# Fitting a nanobody to the loops of an ASCH domain

The site on this ASCH domain-containing protein from Enterobacterales poses a mixed chemical problem. Nonpolar prolines, valines and leucines lie among charged side chains and exposed loop backbone, so a binder must cover greasy surface without stranding polar groups away from water.

Target sequence: MKEILISIKPKYISQILKGNKTIELRKKVGRFFMPNAEIYLYSSSPVKALVAKARIKDVEKVTLKDLNERKADILKAACISEDDFDVYYNGCDSSYLIYLEGVVLFERPLSLAELRHYGFTPPQSFCYLDNELHSFLVAEGLI

Starting nanobody: QVQLQESGGGLVQPGGSLRLSCAASGTDFSITFMGWYRQAPGKERELVASILPDGIAKYAESVEGRFTISRDNVKNTLYLQMNSLKPEDTAMYYCRDESTLSWGQGTQVTVSS

Predicted starting complex, target first:
């Protein structure tokens, strides 16, 4: 099972850490997005830091029709505005709902400047954690 | 570039309180994440507390309940309120801009009777 690192905008990271956002929305996921997978939360620009880990509770593939029928509930659980939702899904016919649980804030954030020493490049959407970065996180006592 | 200036250290009796300040310049403080670290003689520098731009904070177990990290994004200042101080808290205290990996010069805290 691969460990996942996912890029999320700072405002949504804040909502995850506060416990308000329990669903992450994606047009695409990887092969290892499955229940019980470890997922590491990278707060994207301008923050640029790895801040927390969580666990995938479930991954649900839904049609655009299902998204629109459940829109109010999804907007609330994902902490996304209707305008941002409409822009994101314009022209899409399906989506993935990634249910998050077990959110743990790291004792300290790890900045991009620090992560680059271990060969890290911020993904546009997600990547899988490589052995070097994993070893660094273990050495820092963060996992 | 980034400049961090700590102040507020000093000599205090056990059970006393101090408030450290760290004035930041040369950075967009409203989007930075910050930390307080300390280094006692003969020991490695250790994290005391960290704080995200929105104020969410995390503490080392040894100081939780006694220390409070806070930030004022208008004044570009990081704070550490230290209560119920113990001799074990004696150390040089440093603020750090975790976004740029920049350190301040440090301020000495000595807890002694």

Numbering is sequential along each chain, not by an antibody scheme. The nanobody's CDR1 meets the target around P46, V47 and P109. CDR2 spans the target's S14 to K18 helix and its loop at L105 to E107, while CDR3 lies along target S111 to E114.

All structures are computed, and each change in binding is a prediction rather than a measurement. Each round makes substitutions in the best nanobody so far, called the parent.

## 1. I56->G

I56 in CDR2 rests against target L17 and K18. Compared with the parent, the I56->G variant is predicted to bind far worse. No reliable pose emerges. Glycine probably costs nonpolar contact with the helix and may also loosen CDR2.

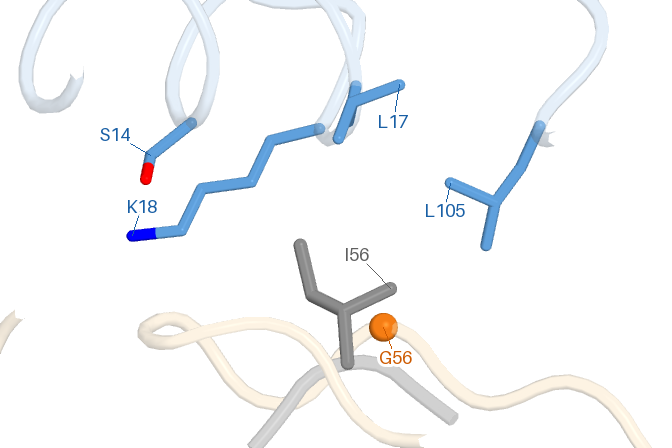
I56->G with target S14, L17, K18 and L105, showing the old side chain in gray, the new residue in orange and the target in blue. Dashes in these pictures mark polar contacts in a single prediction; the text follows the consensus of the predictions, so the two can differ.

## 2. D54->A

D54 in CDR2 hydrogen-bonds to target S14. Relative to the parent, D54->A is expected to bind far worse. The variant cannot be placed with confidence, but alanine lacks the carboxylate, which may help anchor CDR2 to the helix.

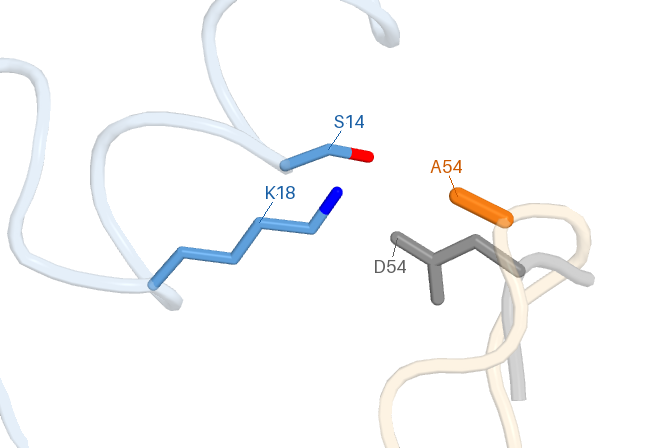
D54->A beside target S14 and K18.

## 3. A57->V/E98->M

A57 in CDR2 grazes target L105, and E98 in CDR3 makes a backbone hydrogen bond with target S111. Predicted affinity after A57->V/E98->M stands below that of the parent. The pose is uncertain, and this round alone cannot separate the two substitutions.

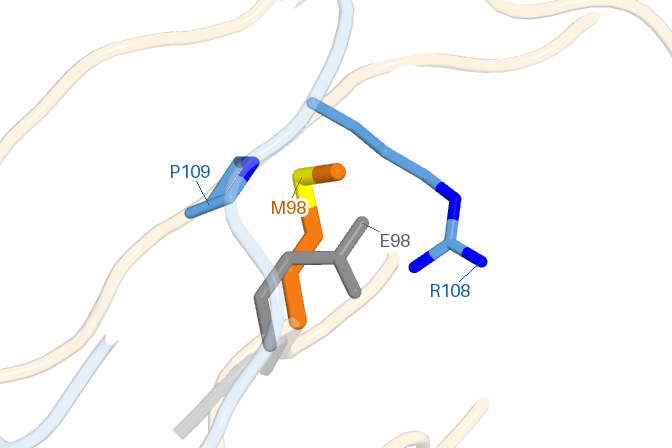
E98->M beside target R108 and P109.

## 4. F33->Q

F33 in CDR1 covers target V47, A49, P109 and S111. The modelled binding of F33->Q is judged far worse than the parent's. No dependable complex results. A polar amide is probably a poor replacement for the ring on this largely nonpolar patch.

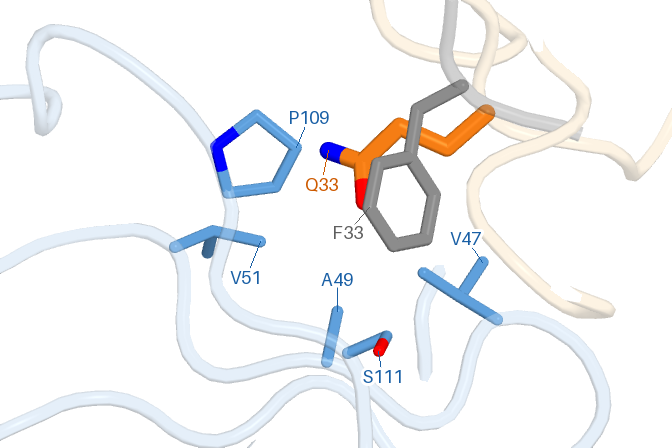
F33->Q among target V47, A49, V51, P109 and S111.

## 5. S50->W

S50 in CDR2 hydrogen-bonds to the backbone of target E107. Relative to the parent, S50->W is predicted to bind far better, and it is carried forward.

The tryptophan lies against target V51, L105, R108 and P109 and hydrogen-bonds to the backbone of F106 and E107. It probably succeeds by filling space that serine leaves empty while still satisfying the loop's polar groups.

Its neighbours adjust too. Binder P53 reaches target V47, and binder I56 reaches target S14. Binder K58 trades a hydrogen bond to the target's L105 backbone for a salt bridge with E107, which loses contact with framework residue L47.

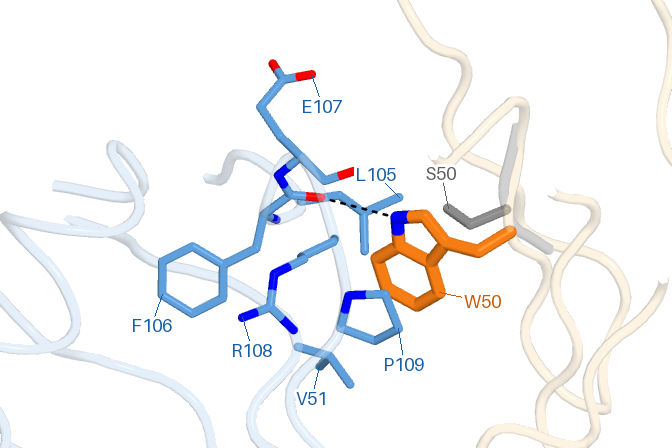
S50->W with target V51 and L105 to P109.

## 6. I31->T

I31 in CDR1 leans on target P46. Computed affinity after I31->T stands above that of the parent, and the variant takes its place. Threonine touches the same proline, so the contacts do not explain the gain. A smaller, more polar group may suit the rim of the interface.

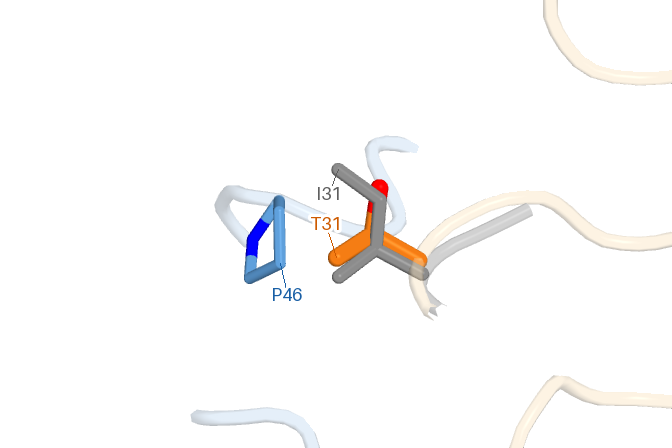
I31->T beside target P46.

## 7. T31->Y/S99->H

Binder T31 contacts target P46, while S99 in CDR3 only brushes target V47, S111 and A113. Set against the parent, T31->Y/S99->H is predicted to bind worse. The tyrosine stays on P46, and the histidine meets target K48. Extra bulk at either position could be responsible, but the contacts reveal no clear cause.

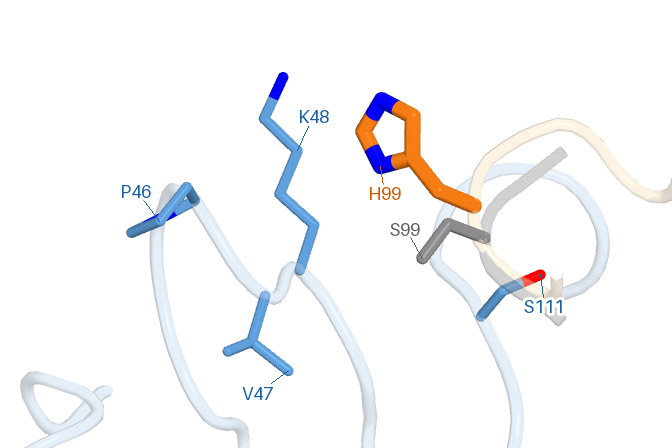
S99->H with target P46, V47, K48 and S111.

## 8. F33->Y/L52->Y

In this parent, binder F33 sits on target A49, P109 and S111, and L52 in CDR2 skims target L17, V51 and L105. F33->Y/L52->Y is expected to bind far worse than the parent.

Yet binder Y33 adds target V47 and a hydrogen bond to the S111 backbone. Binder Y52 presses against target I13, S14, S43 and V51, and hydrogen-bonds to S43 and the P10 backbone. These richer contacts do not account for the loss. Crowding, or the cost of stripping water from either hydroxyl, may outweigh them.

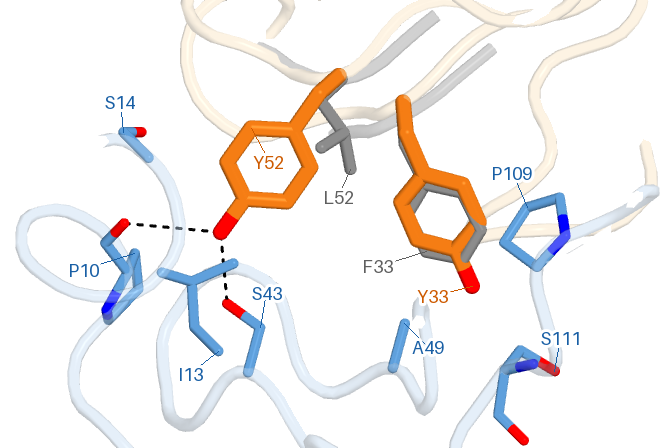
F33->Y/L52->Y with target P10, I13, S14, S43, A49, P109 and S111.

## 9. K58->I

K58 in CDR2 lies along target L105 and E107 and forms a salt bridge with the latter. Predicted affinity after K58->I falls far below that of the parent. No trustworthy pose is found. Isoleucine has neither lysine's reach nor its charge, so the lost ion pair is a plausible cause.

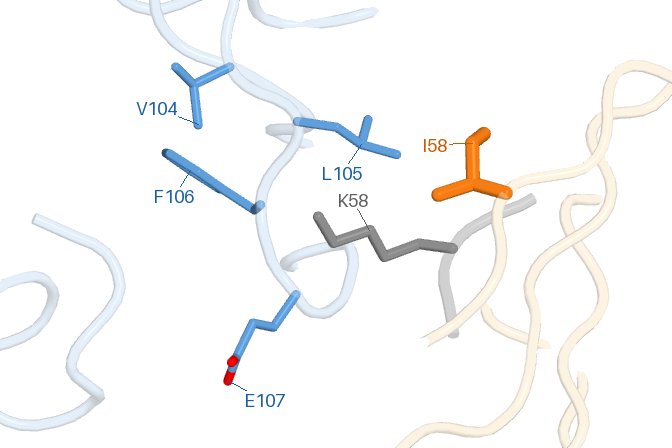
K58->I beside target V104, L105, F106 and E107.

## 10. L101->T

L101 in CDR3 rests on target A113. The computed binding of L101->T is judged worse than the parent's. Threonine makes only glancing contact with target S111. Its short, polar side chain may fit this position less well, although the lost contact need not be the cause.

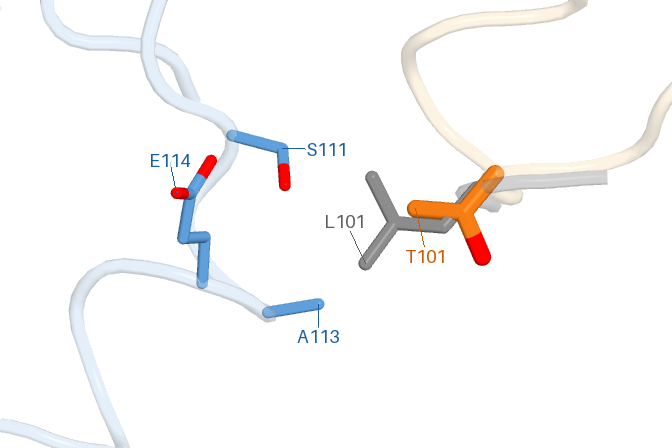
L101->T with target S111, A113 and E114.

## 11. D54->L/L101->I

Binder D54 hydrogen-bonds to target S14, and binder L101 touches target A113. Relative to the parent, D54->L/L101->I is predicted to bind far worse.

The new leucine meets S14 without a hydrogen bond, and the isoleucine shifts to target E114. Binder W50 also loses target V51 and its bond to the F106 backbone. Round 2 makes the missing aspartate a suspect, but neither substitution is isolated here.

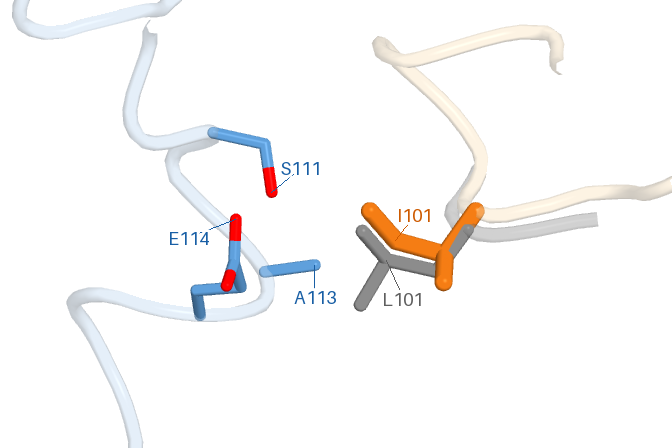
L101->I with target S111, A113 and E114.

## 12. D54->S

Binder D54 is again the hydrogen-bond partner of target S14. Modelled affinity after D54->S stands far below that of the parent. Serine keeps a bond to S14, so that contact alone cannot explain the preference for aspartate. The carboxylate may bond more strongly, shape the CDR2 turn or complement nearby target K18, though no salt bridge is seen.

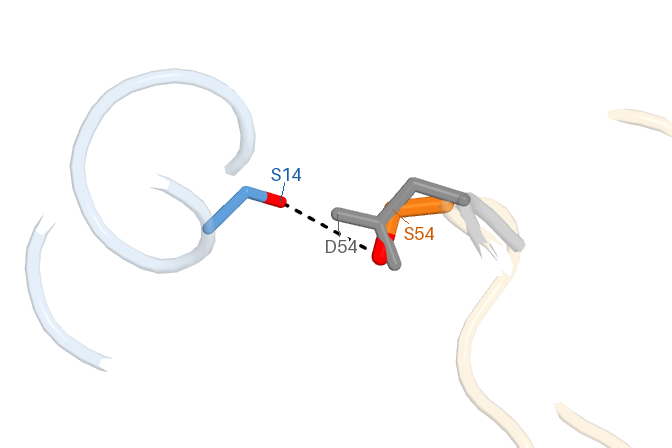
D54->S beside target S14.

## 13. W50->L

Binder W50 contacts target V51, L105, R108 and P109 and bonds to the F106 and E107 backbone. Compared with the parent, W50->L is predicted to bind far worse. Its position on the target is unresolved. Nonpolar character alone seems insufficient, since leucine lacks both the broad face and the NH of the indole.

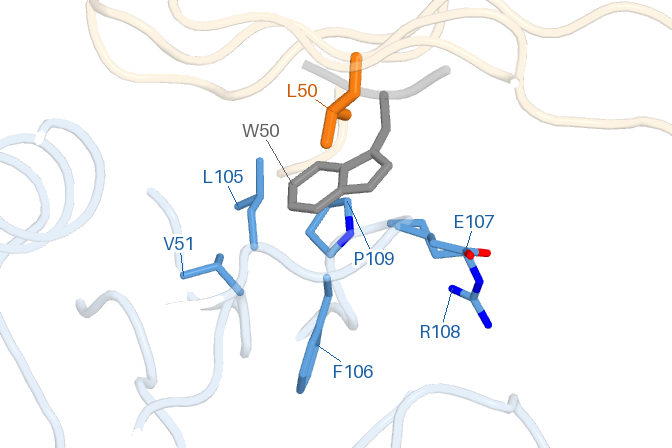
W50->L with target V51 and L105 to P109.

## 14. F33->I/S99->K

Binder F33 covers target A49, P109 and S111, while binder S99 scarcely reaches target V47, S111 and A113. Relative to the parent, F33->I/S99->K is expected to bind better, and both substitutions are kept.

The isoleucine settles against target V47 and P109, and the lysine hydrogen-bonds to the backbone of target P46. The pair probably preserves nonpolar cover while adding a polar link, but the gain cannot be assigned to either member.

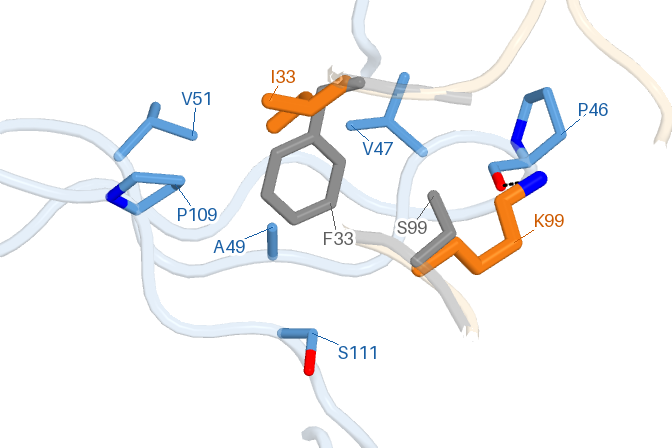
F33->I/S99->K with target P46, V47, A49, V51, P109 and S111.

## 15. A57->V

Binder A57 is in marginal contact with target L105. Predicted affinity after A57->V stands about level with that of the parent, which is retained. Valine remains just as peripheral. This points to E98->M as the likelier liability in round 3, although the parent has since changed.

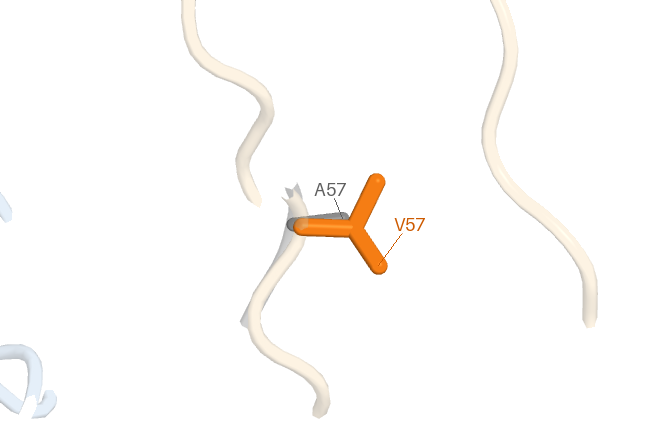
A57->V, with no target residue near enough to be drawn.

## 16. W50->S

Binder W50 still engages target V51 and the L105 to P109 loop, and W50->S restores the starting residue. The variant's modelled binding is judged far worse than the parent's.

Serine touches only target P109. Binder K58 loses its salt bridge to target E107, binder E98 leaves P109, and binder R96 comes close to the like charge of target R108. The tryptophan thus appears to organize the surrounding interface as well as making its own contacts.

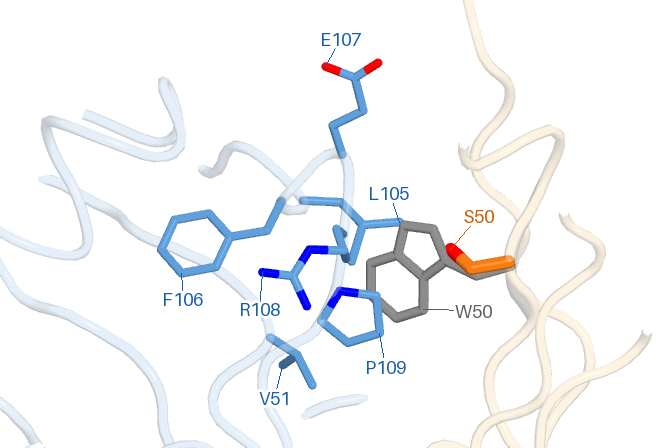
W50->S with target V51 and L105 to P109.

## 17. I56->T

Binder I56 lies against target L17 and K18. I56->T is predicted to bind about as well as the parent and is not adopted. Threonine keeps the L17 contact, and binder D54 now also nestles against target S14. Taken with the glycine result, this suggests that a branched side chain reaching L17 is enough.

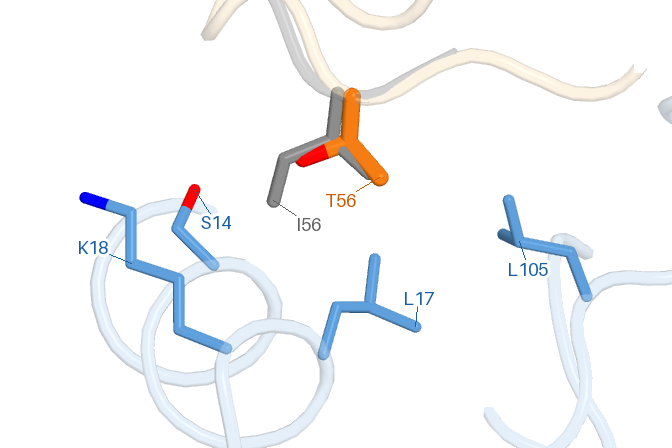
I56->T with target S14, L17, K18 and L105.

## 18. L101->P

Binder L101 now touches target A113 and E114. Computed affinity after L101->P stands roughly level with that of the parent, so leucine stays. Proline makes no steady target contact, and binder E98 loses its backbone hydrogen bond with target S111. The contacts do not explain why proline is tolerated when threonine, in an earlier parent, is not. A stiffer loop might compensate.

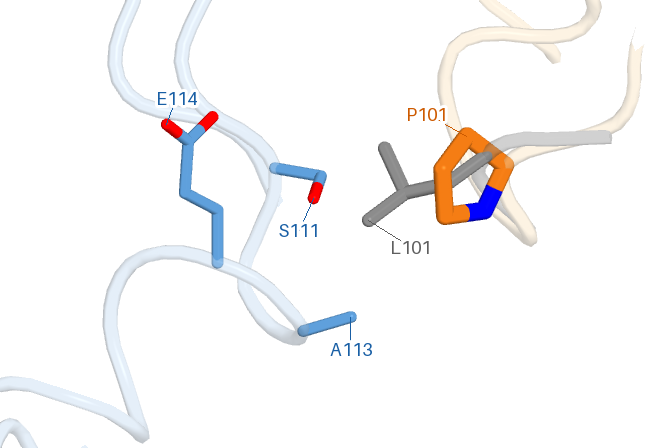
L101->P with target S111, A113 and E114.

## What the target asks of a binder

The best design comes from round 14 and carries I31->T/F33->I/S50->W/S99->K. It is predicted to bind far better than the starting nanobody, with a confidently modelled interface.

Final sequence: QVQLQESGGGLVQPGGSLRLSCAASGTDFSTTIMGWYRQAPGKERELVAWILPDGIAKYAESVEGRFTISRDNVKNTLYLQMNSLKPEDTAMYYCRDEKTLSWGQGTQVTVSS

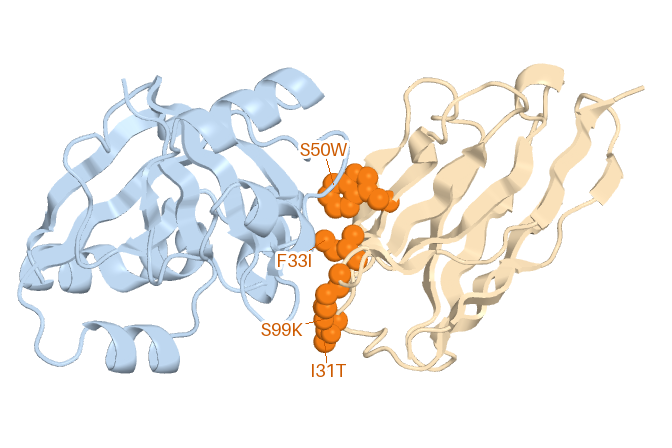
The final complex, with the target in pale blue, the binder in pale orange and the side chains that differ from the start as orange spheres.

The predictions favor an interface built on CDR2. Binder position 50 does best with tryptophan, which combines broad packing with hydrogen bonds to the target's loop backbone. It is flanked by aspartate at 54, facing target S14, and lysine at 58, pairing with target E107. Binder position 56 needs a side chain that reaches target L17, and either isoleucine or threonine serves.

In CDR1, the predictions favor threonine at 31 beside target P46 and a nonpolar residue at 33 over target V47 and P109. Isoleucine at 33 is supported only in combination with lysine at 99 in CDR3. Binder E98 is probably worth keeping, whereas position 57 tolerates valine and position 101 tolerates proline.

The substitutions to avoid, by these predictions, are serine or leucine at 50, loss of the charged residues at 54 or 58, glycine at 56, glutamine at 33 and threonine at 101. Paired tyrosines at 33 and 52 are also disfavored, as is tyrosine at 31 with histidine at 99, even though both pairs add contacts with the target.